# Reshaping a minibinder for ribosomal protein bL25

The starting design is an 80-residue minibinder that lays a short strand alongside a strand of its target, the large ribosomal subunit protein bL25 from Bacteroidota. Its first helix runs across the neighboring surface, while its second helix and the loop beyond make lighter contact.

Target sequence: METVIINGTARTELGKKATRALREAGNVPCNLYGGEGNVNFYAPATEFKAIVYTSDFKTAEVNVGGKSYKAILKEIQFDAVTDAIKHLDFQQLVDGKAVKVSLPLHLKGTPKGAATGGKLEQTVKRLNVFAAPEHLRAAIELNVEDMDMGGIKRVKDIEVEGLELLHAPAIPVARVSVPRAAKEAAAAEAKKK

Starting binder sequence: GRDRDRFNFDEIFDMWDELMELLEEMLEDGDELSEEVYDAFEEFTDAVDPRNPAYDIRRMKQIMRKIEELVRRYRRRRRR

This is the structural model for those sequences.
């Protein structure tokens, strides 16, 4: 899992005038919450590109005032006219304190059913989880190699350490579809009996 | 500000949870998704990309309404 390093400067002035001055100098004002208190800081806009302009799950290491904070991005505000990053909110990750995040679901391997003409279909591409920071990862992986023709994997089949999956266990996440010709042949054979 | 200029990941998390509940309802009786459902979910996934702010909360809400209508049609057929 990738961590984006952000070297920030603590803010001492929080008013509208001070905020404008920071932005005019090329900085993004930010807030970091969820720890012992709020940390107001700023950093050059370029520090944030890797965590803002991505669909991947990433964490941040925010260095402010000689302290280092593990964090996740929680809110992005863009300027309506320029589309520049206007403000960011981060939630501090505290060891042992679970957070809610949405993680990509990646299917691993090739199902057995593919050899007999089945097609692997993924119905759920992201999962909401509740997890302590030490268990966060870039993606949840699900091995599909044991899936035969017509097989289905569900949320309940996802075995991950330290992640609480926040969806109904019966929801299908992947299946090996049966080709139409095979379904029709099976139905015709059953009818003969 | 305007909805398209703000990405709040708690709101996106909640919308995704609602979509998963709708998906559960649509798949309880069958093993196959219609192309219409797949297209709607792909549209929503694309709308959550902060690299393209034109794909904002308003667009996500429109896609949610589309999916809710699909579920209402499904529920009517399933019951009768």
């Amino acid at each position: 899992m990738e961590t984006v390093i952000i070297n920030g400067t603590a803010r001492t002035e929080l008013g509208k005038k001070a905020t404008r001055a920071l932005r005019e100098a090329g900085n993004v004002p930010c807030n970091l919450y969820g720890g012992e208190g709020n940390v107001n800081f700023y950093a050059p806009a370029t520090e944030f590109k890797a965590i803002v302009y991505t669909s991947d799950f990433k964490t941040a290491e925010v260095n402010v005032g000689g302290k280092s904070y593990k964090a996740i991005l929680k809110e992005i505000q863009f300027d309506a006219v320029t589309d520049a990053i206007k403000h960011l909110d981060f939630q501090q990750l505290v060891d042992g304190k679970a957070v809610k995040v949405s993680l990509p679901l990646h299917l691993k391997g090739t199902p057995k059913g593919a050899a007999t003409g089945g097609k692997l279909e993924q119905t759920v591409k992201r999962l909401n989880v509740f997890a302590a920071p030490e268990h966060l990862r870039a993606a949840i992986e699900l091995n599909v190699e044991d899936m035969d023709m017509g097989g289905i994997k569900r949320v309940k089949d996802i075995e991950v350490e330290g992640l609480e999956l926040l969806h109904a266990p019966a929801i299908p996440v992947a299946r090996v579809s049966v080709p139409r010709a095979a379904k029709e042949a099976a139905a015709a054979e059953a009818k003969k009996k | 500000g305007r909805d398209r200029d703000r990405f709040n990941f708690d709101e996106i998390f909640d919308m995704w949870d609602e979509l998963m509940e709708l998906l559960e309802e649509m798949l309880e009786d069958g093993d196959e998704l219609s192309e219409e459902v797949y297209d709607a979910f792909e549209e929503f996934t694309d709308a959550v990309d902060p690299r393209n702010p034109a794909y904002d909360i308003r667009r996500m809400k429109q896609i949610m309404r589309k999916i809710e209508e699909l579920v209402r049609r499904y529920r009517r057929r399933r019951r009768r």

All structures and binding changes described here are computed, with none measured experimentally. Each variant is built from, and compared with, the best design so far, called the working design. Residues belong to the binder unless marked as the target's.

## The N-terminal loop and strand

The first variant changes D to R at position 3 and D to P at position 5. D3 has no stable contact, while D5 makes a backbone hydrogen bond with target F78 and rests against target A80. As a result of these changes, predicted affinity increases, and both are kept. P5 preserves the old contacts and also lies against target F78, while R3 only grazes target A80. Proline may steady the approach to the strand, though its effect is not isolated.

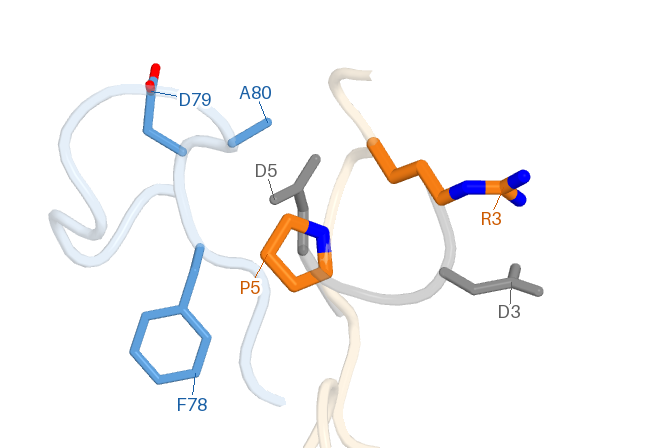
D to P at position 5 and D to R at position 3 near target F78 and A80, with old side chains gray, new ones orange and target residues blue. Each close-up shows one of several predicted models, with close polar atoms joined by dashes; the text counts only contacts that most of the models share.

Next comes R to Q at position 3, replacing the arginine that grazes target A80. Following this change, the modelled complex shows essentially unchanged binding, so R3 stays. Q3 finds no lasting partner, suggesting that the glancing contact matters little.

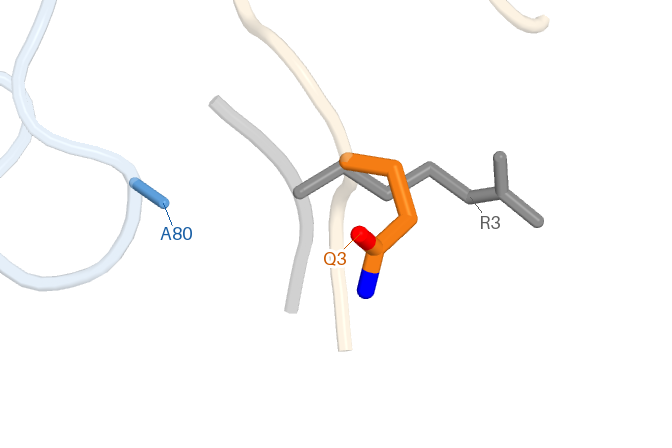
R to Q at position 3, beside target A80.

## The helical face and the loop beyond it

The next variant changes F to I at position 7, F to M at position 13 and E to I at position 42. F7 pairs its backbone with target I76, F13 sits against target K100, V101, N128 and L166, and E42 just reaches target T123. The resulting complex is predicted to be tighter, and this variant becomes the working design.

I7 keeps the pairing and also meets target F78, M13 trades target L166 for target S102, and I42 settles against target T123. D17 also gains a salt bridge to target K100. Isoleucine plausibly suits the threonine's methyl group better than glutamate does, but any of these changes could contribute.

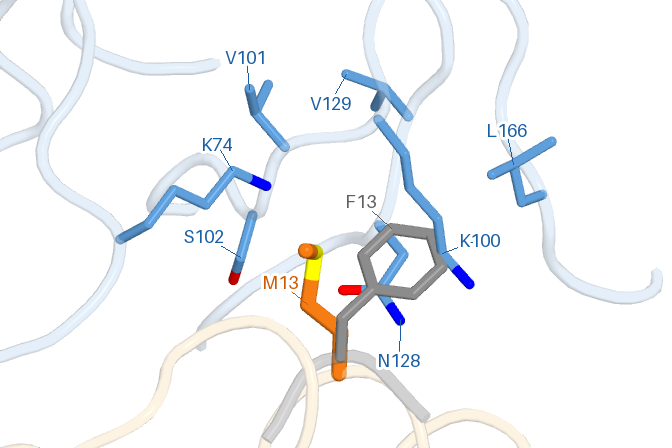
F to M at position 13, among target K100, V101, S102, N128 and L166.

F to L at position 41 replaces a ring that touches target T123, V124 and I171. As a result, computed affinity increases, and L41 is carried forward. Of those partners, leucine retains only target T123, so the contacts do not explain the gain. A smaller nonpolar side chain may let the second helix sit more comfortably.

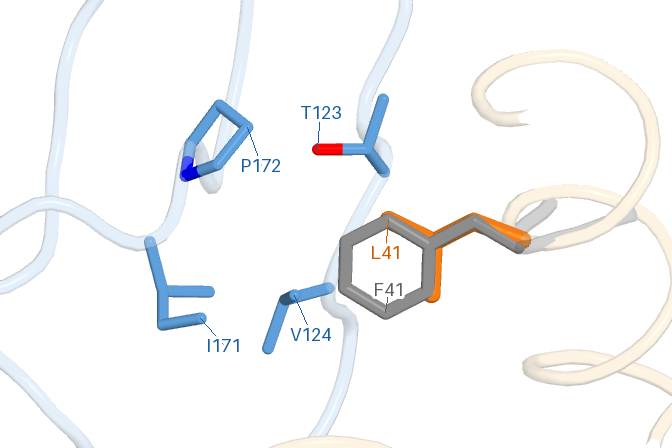
F to L at position 41, near target T123, V124 and I171.

Another variant combines R to H at position 2, T to S at position 45, R to P at position 51 and P to G at position 53. R2 brushes target D83, and T45 hydrogen-bonds to the backbone of target T123 while touching target K125. R51 engages target T54 and S55, and P53 has no regular partner. Following these changes, the complex shows improved predicted binding, and all four are adopted.

S45 now bonds to the backbone of target K125, H2 and P51 make no stable contact, and G53 skims target residues 52 to 55. Elsewhere, D14 forms a salt bridge with target K100, and M20 and L41 reach target V124. The helices may be seated better, though no single change can be credited.

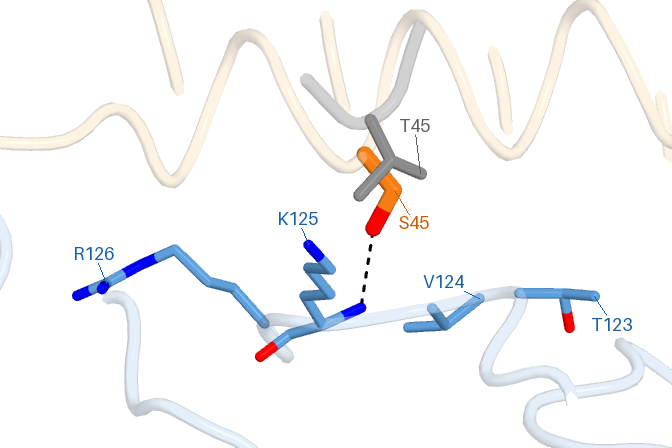
T to S at position 45, alongside target T123, V124, K125 and R126.

The next changes are E to D at position 35, I to L at position 42, D to S at position 49 and G to A at position 53. E35 pairs with target R175, I42 touches target E121 and T123, and G53 has only glancing contacts. D49 hydrogen-bonds to target S55 and forms a salt bridge with target R126. The complex bearing these changes is predicted to be looser, so the working design stands.

D35 and L42 keep their partners, and A53 gains a backbone hydrogen bond with target V52, but S49 loses the aspartate's polar bonds. That loss may outweigh the new contacts.

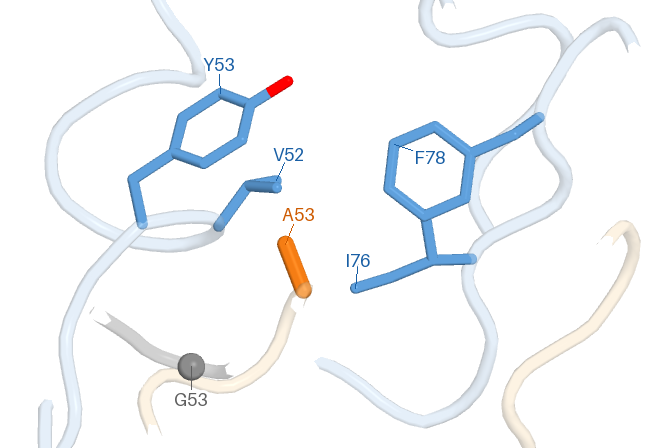
G to A at position 53 near target V52, Y53 and F78, with the old binder overlaid on the new pose.

## The first helix, strand and flanking contacts

M to L at position 20 alters a residue lying against target V124, H167 and I171. With this change, predicted affinity holds, and M20 remains. Leucine loses target V124 but keeps the others, apparently enough nonpolar contact for this patch.

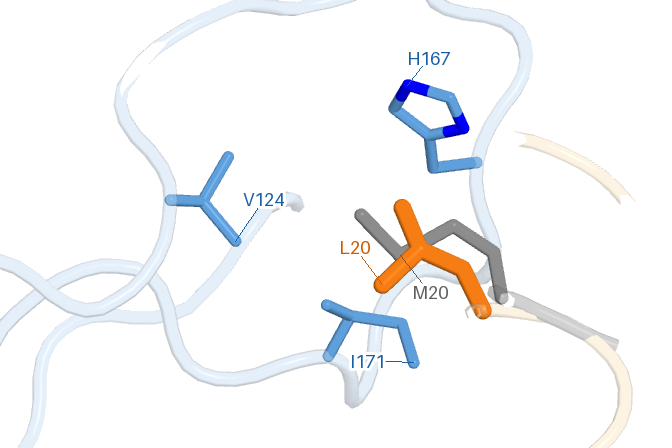
M to L at position 20, with target V124, H167 and I171.

The following variant changes P to A at position 5, R to K at position 6, D to S at position 14 and Y to F at position 55. P5 bonds to the backbone of target F78, R6 and D14 form salt bridges with target E75 and K100 respectively, and Y55 brushes target T54 and S55. Following these changes, the modelled complex shows impaired binding, and none is kept.

A5 preserves the backbone bond, but K6 and S14 form no salt bridges, and F55 has no stable contact. Lost charge pairing or a more flexible loop could be responsible.

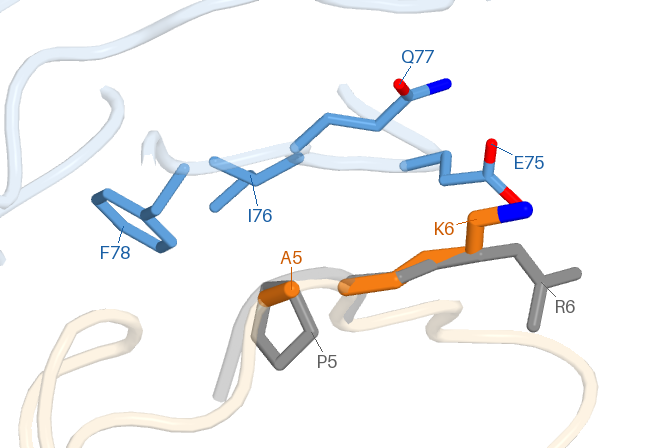
R to K at position 6 and P to A at position 5, along target E75, I76, Q77 and F78.

N to R at position 52 replaces a loop residue that lightly touches target Y53 and T54. The predicted complex is likely no tighter or looser than before, so N52 stays. Arginine makes the same faint contacts, suggesting that its length and charge find little use here.

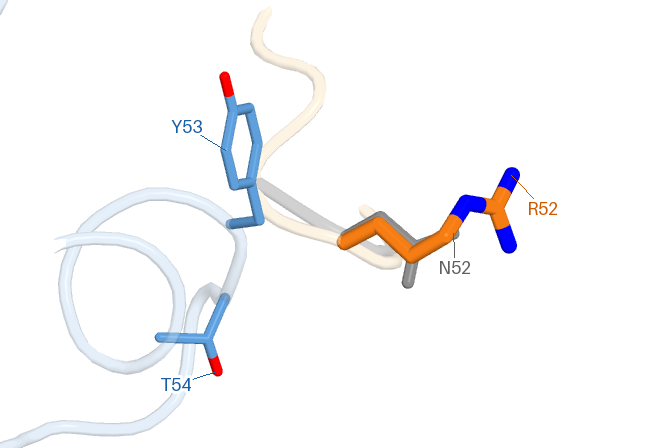
N to R at position 52, near target Y53 and T54.

## Polar and nonpolar contacts across the interface

The next variant changes R to Q at position 4, D to G at position 17, L to R at position 41 and I to E at position 42. R4 grazes target F78, and D17 makes polar bonds with target K100 and N128. L41 and I42 together cover target E121, T123 and V124. As a result of these changes, predicted affinity decreases sharply, and the variant is set aside.

The binder shifts on the target. Q4 still grazes target F78, but G17 loses the polar bonds, R41 keeps only target T123, and E42 has no lasting contact. Charges on a nonpolar face and a helix-loosening glycine are both plausible causes.

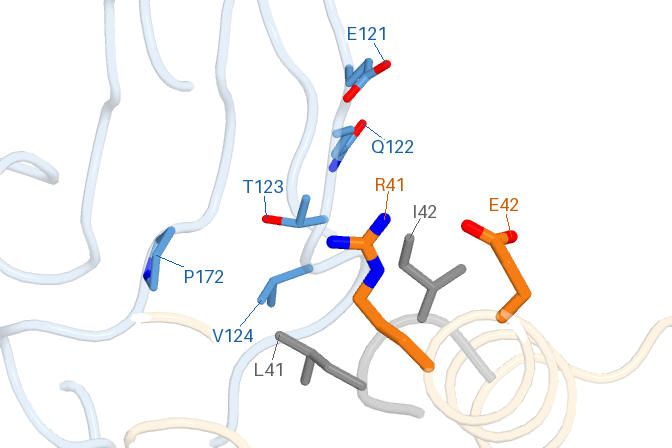
L to R at position 41 and I to E at position 42, facing target E121, T123 and V124.

R to L at position 6 replaces the arginine that lies along target E75 and pairs with its charge. Following this change, computed binding is about the same, and R6 is retained. Leucine still touches target E75, so the salt bridge appears dispensable and is unlikely by itself to explain the earlier result with K6.

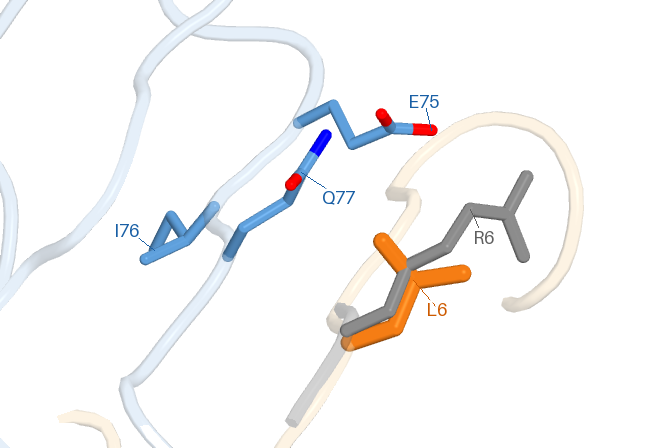
R to L at position 6, beside target E75, I76 and Q77.

Next are L to P at position 27 and E to R at position 32. L27 rests on target A170 and I171, and E32 forms a salt bridge with target R154. The complex with these changes is expected to be looser, and neither is adopted. Both positions lose steady contact with the target. Proline may distort the first helix, and arginine may be repelled by target R154.

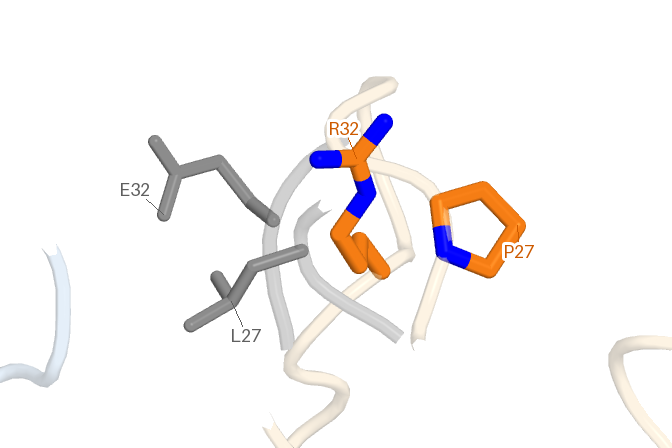
L to P at position 27 and E to R at position 32, with the old binder overlaid on the new pose.

D to P at position 49 revisits the aspartate that bonds to target S55 and R126 and lies against target K125. As a result, modelled affinity decreases steeply, so D49 stays. Proline holds none of these contacts, S45 loses its hydrogen bond, and M20 and L41 part from target V124. Together with the earlier S49 variant, this suggests that aspartate anchors the loop, although proline's rigidity may add its own cost.

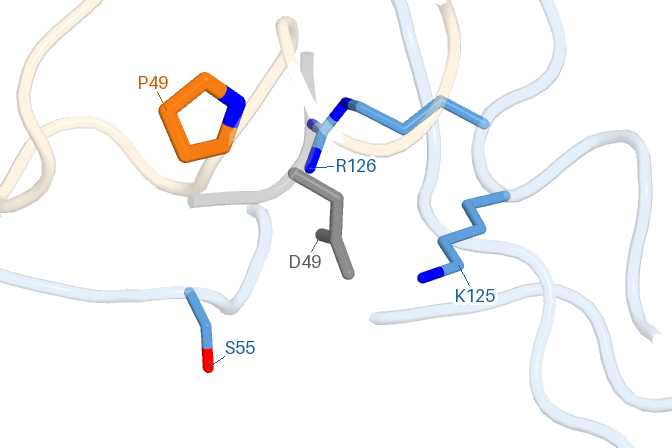
D to P at position 49, with target S55, K125 and R126.

## The early turns of the first helix

D to E at position 14 lengthens a side chain paired with target K100. Following this change, the complex shows unchanged predicted binding, and D14 remains. E14 makes no stable contact, so this salt bridge also seems optional, perhaps because D17 pairs with the same lysine.

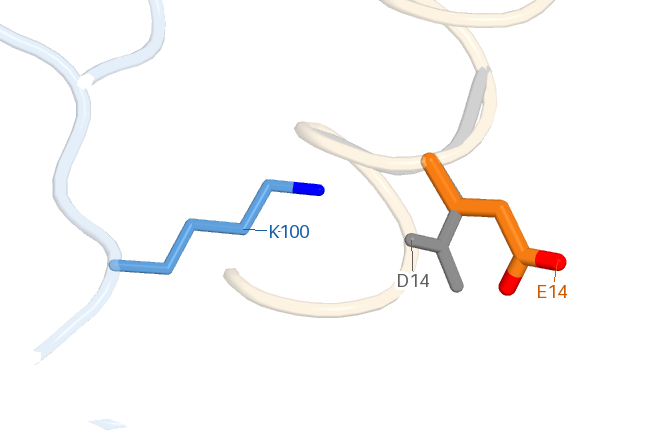
D to E at position 14, near target K100.

M to Y at position 13 alters the residue nestled among target K100, V101, S102 and N128. The modelled complex is likely no different in strength from that of the working design, which keeps M13. Tyrosine covers much the same surface and preserves the backbone hydrogen bond to target N128. The site evidently accepts a ring, a reason not to credit the earlier gain to removing F13.

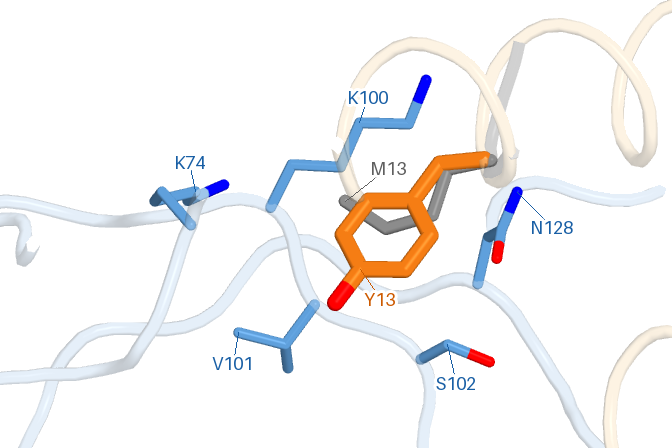
M to Y at position 13, among target K100, V101, S102 and N128.

W to T at position 16 replaces a large ring that touches target V124 and hydrogen-bonds to the backbone of target R126. With this change, predicted affinity holds, and W16 stays. Threonine merely brushes target N128 and H167, and the contacts do not explain why so much can be given up.

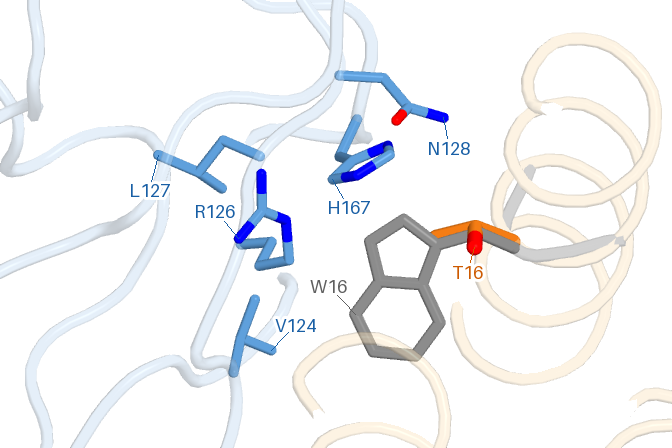
W to T at position 16, near target V124, R126, N128 and H167.

## The whole interface

The best design overall is the fifth variant, predicted to bind far better than the start, with a confidently modelled interface. It carries H2, R3, P5, I7, M13, L41, I42, S45, P51 and G53.

Final binder sequence: GHRRPRINFDEIMDMWDELMELLEEMLEDGDELSEEVYDALIEFSDAVDPPNGAYDIRRMKQIMRKIEELVRRYRRRRRR

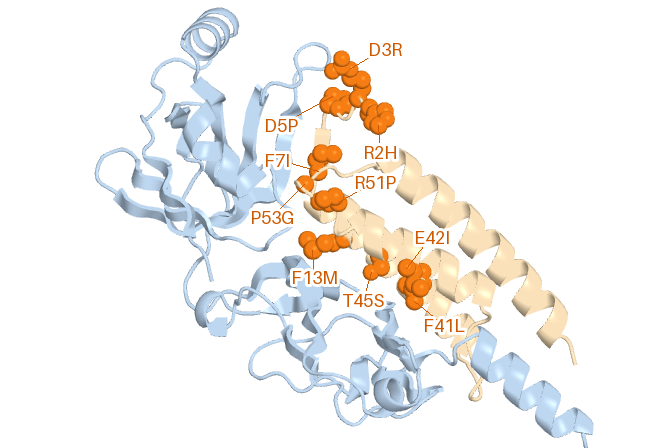
The final complex, with the target pale blue, the binder pale orange and side chains that differ from the start as orange spheres.

The predictions favor a binder whose positions 5, 7 and 9 pair through the backbone with target F78, I76 and K74. Its first helix presents largely nonpolar side chains, with methionine or tyrosine at position 13 and methionine or leucine at position 20. Its second helix covers target T123 and V124 with aliphatic residues: leucine in preference to phenylalanine at position 41 and, on evidence from combined changes, isoleucine at position 42. Beyond these, the clearest polar preference is for aspartate at position 49, facing target S55 and R126.

Less directly, the predictions support keeping D17 and E32 opposite target K100 and R154, L27 against target I171, and S45 beside the backbone of target K125. Positions 3, 6, 14, 16 and 52 each tolerate the single substitution tried. The predictions argue against proline at position 49, and against combinations that put charges at positions 41 and 42, reverse the charge at position 32, or bring glycine or proline into the first helix.